# Tuning a nanobody against a Sandaracinus amylolyticus response regulator

The target is a two-component response regulator from Sandaracinus amylolyticus.

Target sequence: MARLLVAEDYDDFRELLADYLRARGHDVIEARNGAEAVEAARLEHPDAIVMDLMMPVRDGASATRELKSSSATRGIPVVAVTAAAPRGVPAQEICPGCDALVAKPVDFGTLLGTLASLLRS

Starting nanobody, numbered sequentially: QVQLVESGGGLVQAGGSLRLSCAASGFIFEGDILYWYRQAPGKEREWVAAIITGDGFTRYADSVKGRFTISRDNAKNTVYLQMNSLKPEDTAVYYCNVEEWTASDRRVKYWGQGTQVTVSA

Predicted complex (target, then binder):
Amino acid sequence: MARLLVAEDYDDFRELLADYLRARGHDVIEARNGAEAVEAARLEHPDAIVMDLMMPVRDGASATRELKSSSATRGIPVVAVTAAAPRGVPAQEICPGCDALVAKPVDFGTLLGTLASLLRS
Amino acid sequence: QVQLVESGGGLVQAGGSLRLSCAASGFIFEGDILYWYRQAPGKEREWVAAIITGDGFTRYADSVKGRFTISRDNAKNTVYLQMNSLKPEDTAVYYCNVEEWTASDRRVKYWGQGTQVTVSA
């Protein structure tokens, strides 16, 4: 249905999430850190990005800032995944430029619904 | 406090079967991801299988695909690993693992003590 980029540093979780999304008909591109995520977004033009905020080498907030600063990639919706999503705090305070937040531990149904909503816009 | 107890290991001849159990206390499986890992002597711990306990989605390492089946019994708060067509290469200590996230976005892993599986030629 869509081409998704998944950026997550923990191989076991990233591969599980990717296969979960593939089972729902998506094409999934995997990135292990924020630097790989930016590069993949530029080269592969995904329809949406699932971005873990806490990654080594380059974190997800920094990666999102770069993606949103470029006309080539700023239109790609970004769903941030984070455990640090305090109640009532807007996404812009945690991840400037992110289009949605999904709290850890990830509810895969919530993630799917969030992606569907962003892809319909 | 979270505790995981693995059981069901033992000595079996090649071609045989064993069923491992991972019983949880201190929390109830409600959509958590439970992983099975194994560690052979002198080797690094390797991932074997995973289940999303909420919707039952499963994933297996290529080395065990078609031979191992992961399942759950939510009423007993237990996850099983059915191991068929065992090979000497499956000899290892088997661990179950559940991840939890702190408010500061730190991944916390809960491990059991492990259960020994020995497959004789």
């Amino acid at each position: 249905m869509a081409r998704l980029l998944v950026a997550e540093d923990y191989d076991d979780f990233r591969e599980l999430l990717a296969d979960y999304l593939r089972a729902r008909g998506h094409d999934v591109i995997e990135a292990r850190n924020g630097a790989e995520a930016v590069e993949a977004a530029r080269l592969e033009h995904p329809d949406a990005i699932v971005m873990d905020l806490m990654m080594p080498v380059r974190d997800g907030a920094s990666a999102t800032r770069e993606l949103k600063s470029s006309s080539a990639t700023r239109g790609i919706p970004v769903v941030a995944v984070t455990a640090a999503a305090p109640r009532g705090v807007p996404a812009q305070e945690i991840c400037p430029g992110c289009d949605a937040l999904v709290a850890k531990p990830v509810d895969f149904g919530t993630l799917l619904g969030t992606l569907a909503s962003l892809l319909r816009s | 406090q979270v505790q995981l107890v693995e059981s069901g290991g033992g000595l079996v001849q090649a071609g045989g079967s064993l069923r491992l159990s991972c019983a949880a206390s201190g929390f109830i499986f409600e959509g958590d991801i439970l992983y099975w890992y194994r560690q052979a002597p002198g080797k690094e711990r390797e991932w074997v299988a995973a289940i999303i306990t909420g919707d039952g989605f499963t994933r297996y390492a290529d080395s065990v695909k078609g031979r191992f089946t992961i399942s759950r019994d939510n009423a007993k708060n237990t996850v099983y690993l059915q191991m068929n067509s065992l090979k000497p290469e499956d000899t290892a200590v088997y661990y179950c693992n559940v991840e939890e996230w702190t408010a500061s976005d730190r991944r916390v892993k809960y491990w059991g003590q492990g259960t020994q599986v020995t497959v004789s030629a």

Every structure and effect on binding described here comes from computation, not experiment.

## Step 1: Y to F at position 35

Changing Y to F at position 35, in CDR1, is predicted to diminish binding. The tyrosine rests against target D12, and phenylalanine keeps the ring without its hydroxyl. That polar group may suit an acidic neighbor, but the variant gives no reliable pose to check this against.

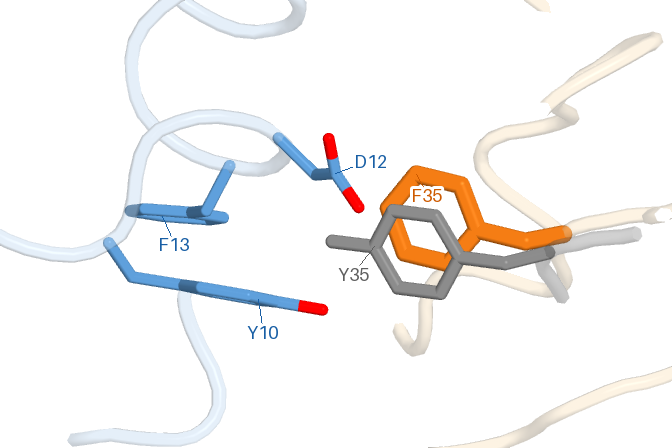
Y to F at position 35 near target Y10, D12 and F13, with the old side chain gray, the new one orange and target residues blue. In every panel, a dashed line is a polar contact in that particular model; the description keeps to bonds found in a majority of the models.

## Step 2: R to M at position 59

The substitution of R to M at position 59, in CDR2, scores far below the starting design. Arginine lies against target L16 and forms salt bridges with E15 and D19. The variant cannot be placed with confidence, but losing the positive charge beside two carboxylates is a likely cause.

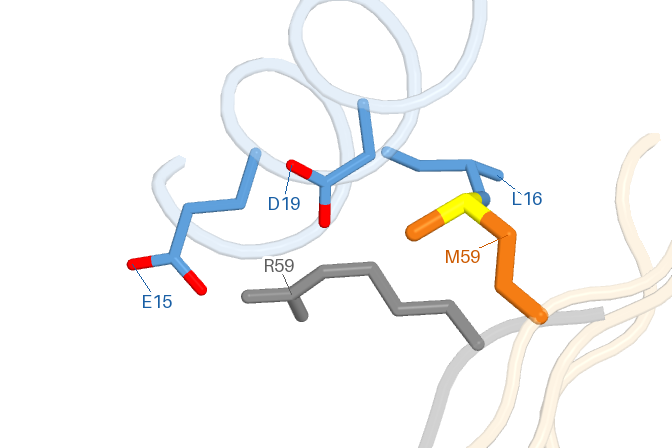
R to M at position 59, with target E15, L16 and D19.

## Step 3: E to P at position 99

Changing E to P at position 99, in CDR3, is predicted to boost binding, and this design becomes the template for further substitutions. Glutamate touches and hydrogen-bonds to target Y10, whereas proline has no consistent partner. The benefit may be indirect: binder D55 now packs against target Y20 and binder W101 against target F13, although framework W47 leaves target D12.

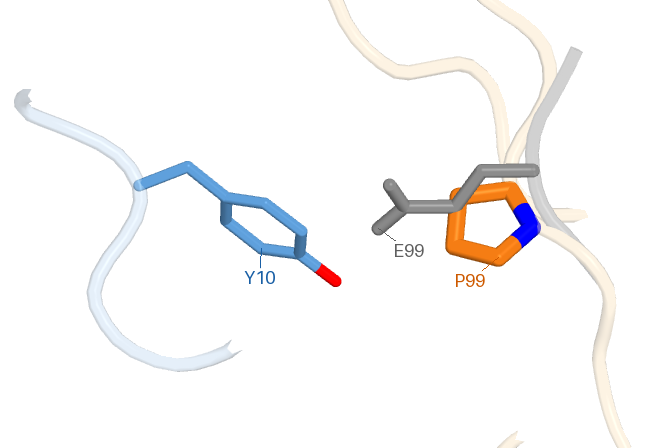
E to P at position 99, with target Y10.

## Step 4: R to N at position 59, P to A at 99, A to V at 103

This combination underperforms the template in silico. Binder N59 hydrogen-bonds to target D19 but, being short and neutral, replaces neither of arginine's salt bridges. In CDR3, positions 99 and 103 make little or no contact before or after. Binder D55 also loses its salt bridge to target R24. Lost charge pairing would agree with step 2, though no substitution is isolated here.

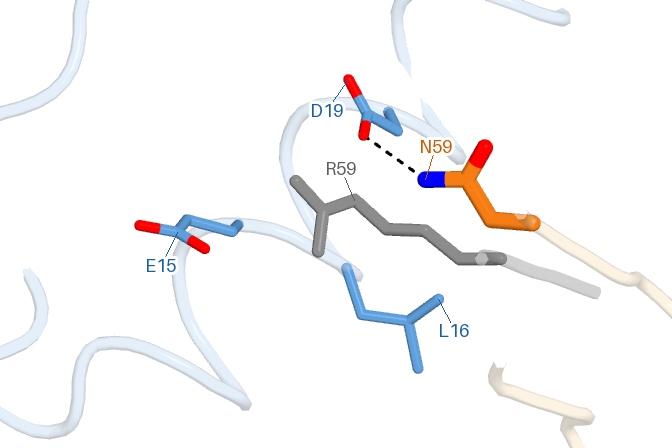
R to N at position 59, with target E15, L16 and D19.

## Step 5: D to L at position 105

Going from D to L at position 105, in CDR3, is predicted to be advantageous and is carried forward. Aspartate hydrogen-bonds to target T82 and the A83 backbone, but sits near the target's negatively charged D52. Leucine instead settles against target M54, M55 and P56. Nonpolar packing and relief from repulsion plausibly outweigh the lost hydrogen bonds in this background. Binder Y35 also gains a hydrogen bond to the target's F13 backbone, and binder P99 now meets target Y10.

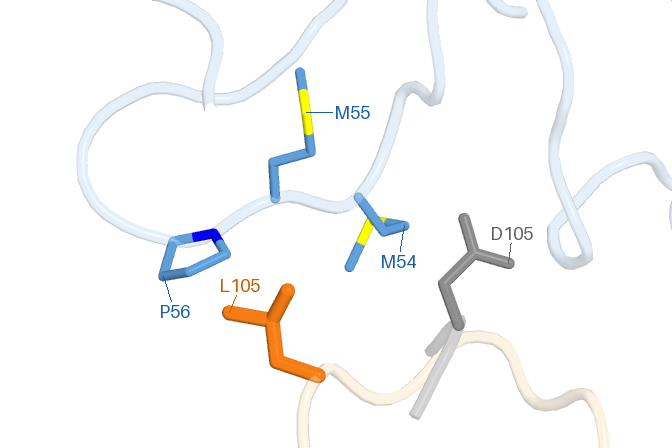
D to L at position 105, with target M54, M55 and P56 and the old binder overlaid on the new pose.

## Step 6: I to V at position 52

With I to V at position 52, in CDR2, the nanobody is expected to be a much weaker binder. Isoleucine spans a hydrophobic patch of target L16, Y20 and F108. Valine, one carbon smaller, no longer reaches Y20. Binder Y35, Y37 and K109 also lose interactions with target D12 or F13, suggesting that an underfilled patch unsettles other parts of the interface.

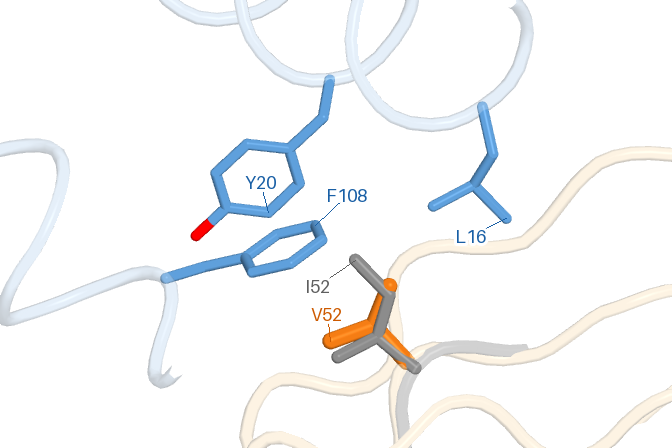
I to V at position 52, with target L16, Y20 and F108.

## Step 7: I to V at position 52, G to K at 54

These CDR2 substitutions together score below the template. Valine again misses target Y20. Where glycine has no stable contact, lysine forms a salt bridge with target D107, and binder R107 gains another with target D52. The setback is smaller than with valine alone, which suggests that lysine partly compensates.

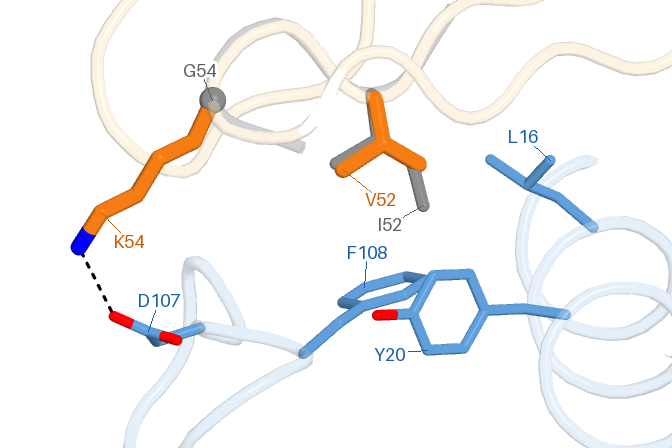
I to V at position 52 and G to K at 54, with target L16, Y20, D107 and F108.

## Step 8: E to K at position 30, I to V at 52, L to D at 105

This set is predicted to be severely damaging. Position 30, in CDR1, has no lasting contact with either charge. Valine falls short of target Y20, and aspartate gives up leucine's packing without finding a partner. Binder W101 also loses target Y10 and F13. Since valine alone causes a large drop, the other substitutions are hard to judge.

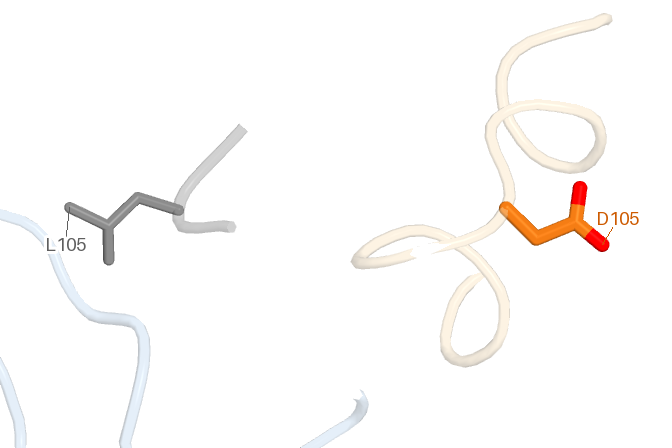
L to D at position 105, with the old binder overlaid on the new pose and no target residue near enough to draw.

## Step 9: K to Q at position 109

Changing K to Q at position 109, in CDR3, is predicted to diminish binding sharply. Glutamine preserves lysine's hydrogen bond to target Y10, but loses the packing against that residue and the salt bridge to target D12. Binder R107 also loses its bridge to target D9. The cost may come from leaving this acidic stretch without a replacement positive partner.

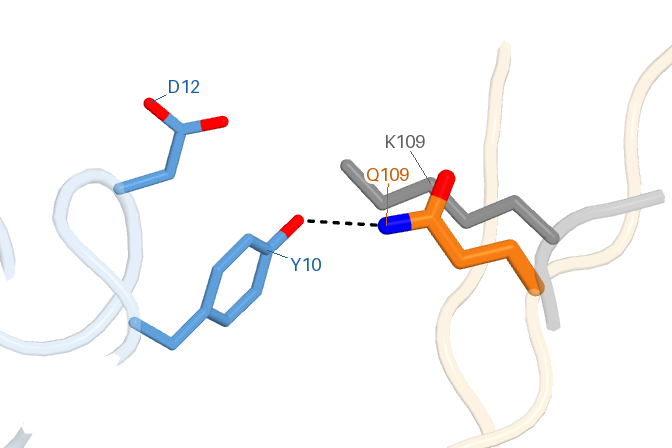
K to Q at position 109, with target Y10 and D12.

## Step 10: P to Q at position 99

The variant with P to Q at position 99 underperforms by a wide margin in silico. In the template, proline leans on target Y10 and may help shape CDR3. The glutamine variant yields no dependable pose, so contacts cannot explain the drop.

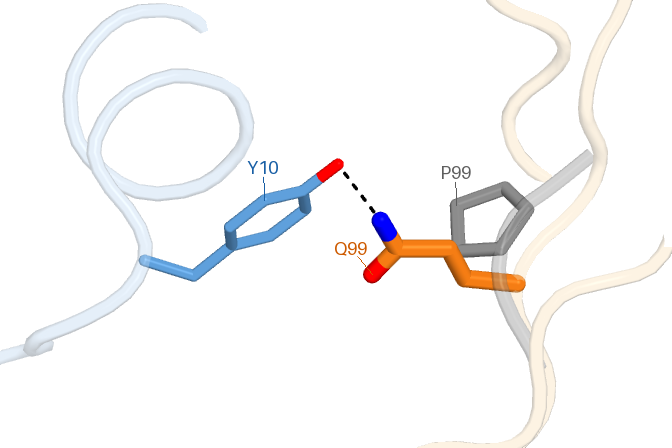
P to Q at position 99, with target Y10.

## Step 11: G to K at position 54, L to D at 105, K to Q at 109

This variant is expected to be a weaker binder than the template. Binder K54 pairs with target D107. Binder D105 trades leucine's contacts for bonds to target T82, A83 and K104, again close to the like charge of D52. Meanwhile, binder Q109 lacks the bridge to target D12, and binder W101 loses target Y10 and F13. The decline is milder than in step 9, so the substitutions at 54 and 105 seem jointly to offset some of glutamine's cost.

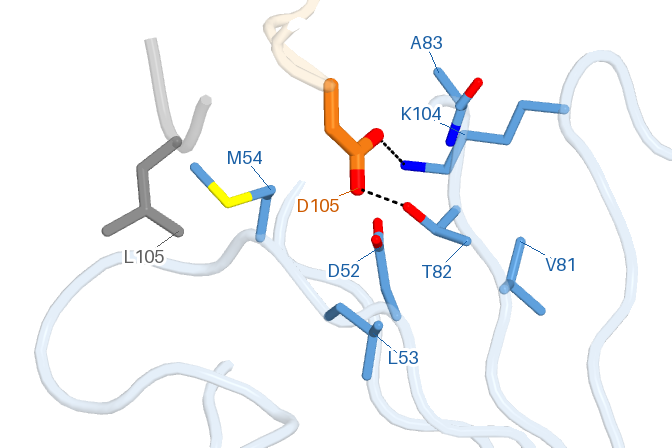
L to D at position 105, with target D52, M54, T82, A83 and K104 and the old binder overlaid on the new pose.

## Step 12: Y to M at position 35

Switching Y to M at position 35 scores far below the template. Methionine still touches target D12, but tyrosine's hydrogen bond to the F13 backbone disappears. Binder L105 also slips off target M54 and M55. Together with step 1, this suggests that the site favors a ring bearing a hydroxyl.

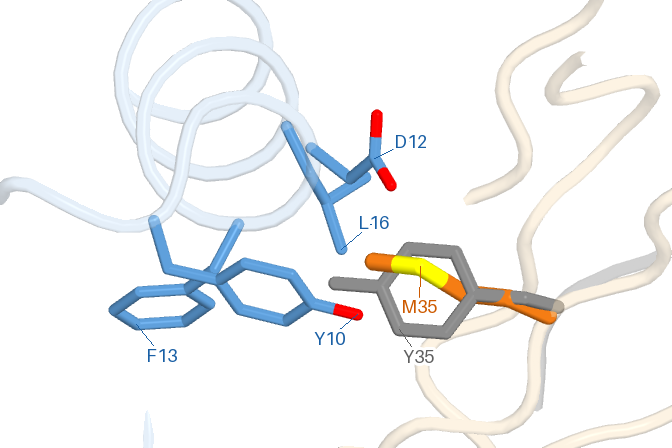
Y to M at position 35, with target Y10, D12, F13 and L16.

## Step 13: A to W at position 103

Changing A to W at position 103 is predicted to be damaging. Alanine fits against target A84, while the much larger tryptophan only grazes M54, T82 and A84. Nearby, binder L105 loses both target methionines, so the added bulk appears to disturb existing packing while contributing little.

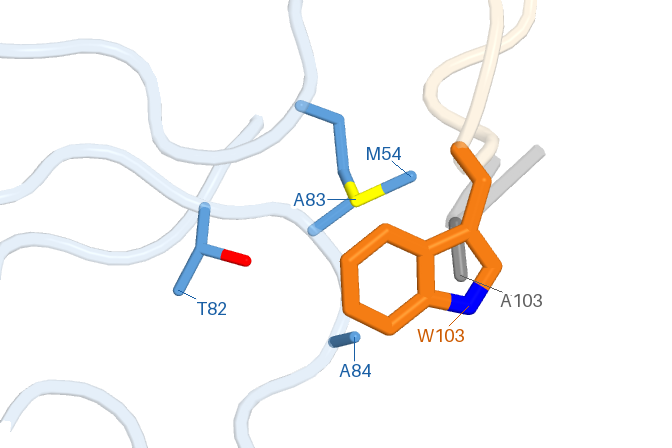
A to W at position 103, with target M54, T82, A83 and A84.

## Step 14: D to E at position 32, L to D at 105, K to D at 109

This combination outperforms the template in silico and replaces it. In CDR1, E32 gives up aspartate's contacts with target P105, V106 and F108. Binder D105 exchanges leucine's packing on target M55 and P56 for hydrogen bonds to T82 and the A83 backbone and a salt bridge to K104.

Binder D109 lets go of target Y10 and D12, but binder R107 takes over the D12 salt bridge. That handover may explain why lysine is dispensable here, unlike in step 9. With so much lost, the contacts do not fully explain the gain, and no single substitution can be credited.

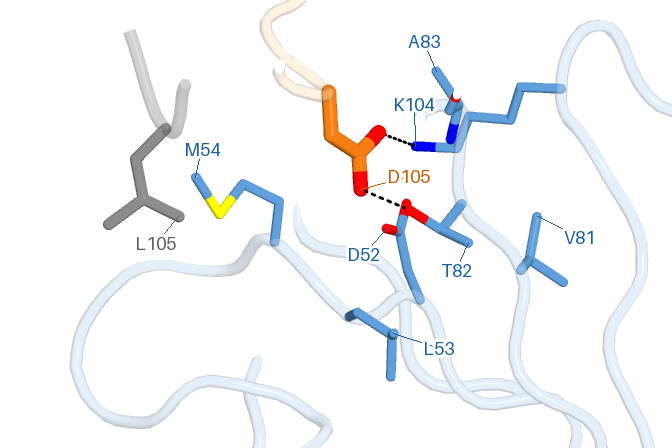
L to D at position 105, with target D52, M54, T82, A83 and K104 and the old binder overlaid on the new pose.

## Step 15: G to K at position 54, P to Q at 99

This pair is predicted to boost binding and is kept. Neither old residue holds a steady contact in the template, whereas K54 forms a salt bridge with target D107 and Q99 hydrogen-bonds to target D12. Binder W101 regains target P105 but leaves F13. Glutamine fares poorly in step 10, so either its new surroundings suit it better or lysine outweighs its cost.

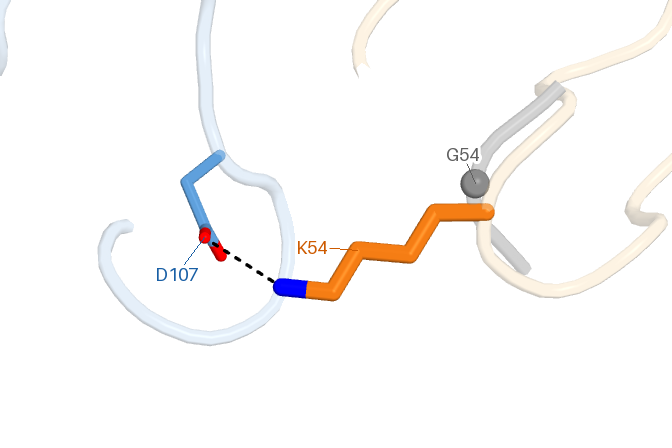
G to K at position 54, with target D107.

## The resulting design and what the target wants

The best design comes from step 15 and scores far above the start, with a confidently modelled interface. It carries D to E at position 32, G to K at 54, E to Q at 99 and K to D at 109.

Final sequence: QVQLVESGGGLVQAGGSLRLSCAASGFIFEGEILYWYRQAPGKEREWVAAIITKDGFTRYADSVKGRFTISRDNAKNTVYLQMNSLKPEDTAVYYCNVQEWTASDRRVDYWGQGTQVTVSA

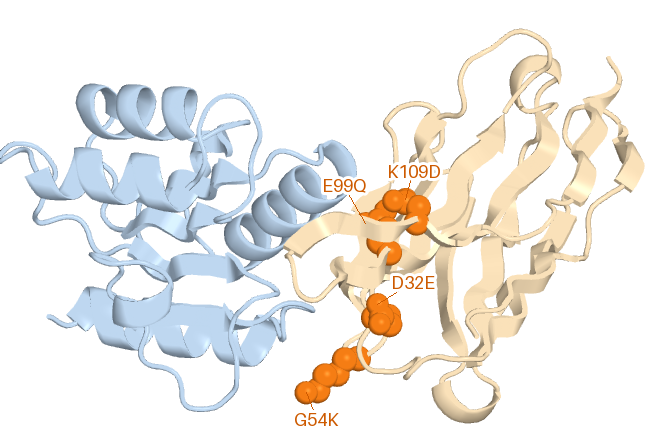
The final complex, with the target pale blue, the binder pale orange and side chains that differ from the start as orange spheres.

The predictions favor a hydrophobic center, with binder I33, I52 and F57 covering target F13, L16, Y20 and F108. Complementary charges surround it: binder R59 faces target E15 and D19, binder D55 faces target R24, and binder K54 faces target D107.

Around target Y10 and D12, they favor tyrosines at binder positions 35 and 37 plus a positive side chain, supplied by K109 or R107. Binder W101 adds aromatic packing against target K104 and P105. Positions 99 and 105 depend on context: proline and leucine suit one background, glutamine and aspartate another.

The changes to avoid, by these predictions, are shortening binder I52, neutralizing R59, replacing Y35, adding bulk at 103 and leaving target D12 without a positive partner.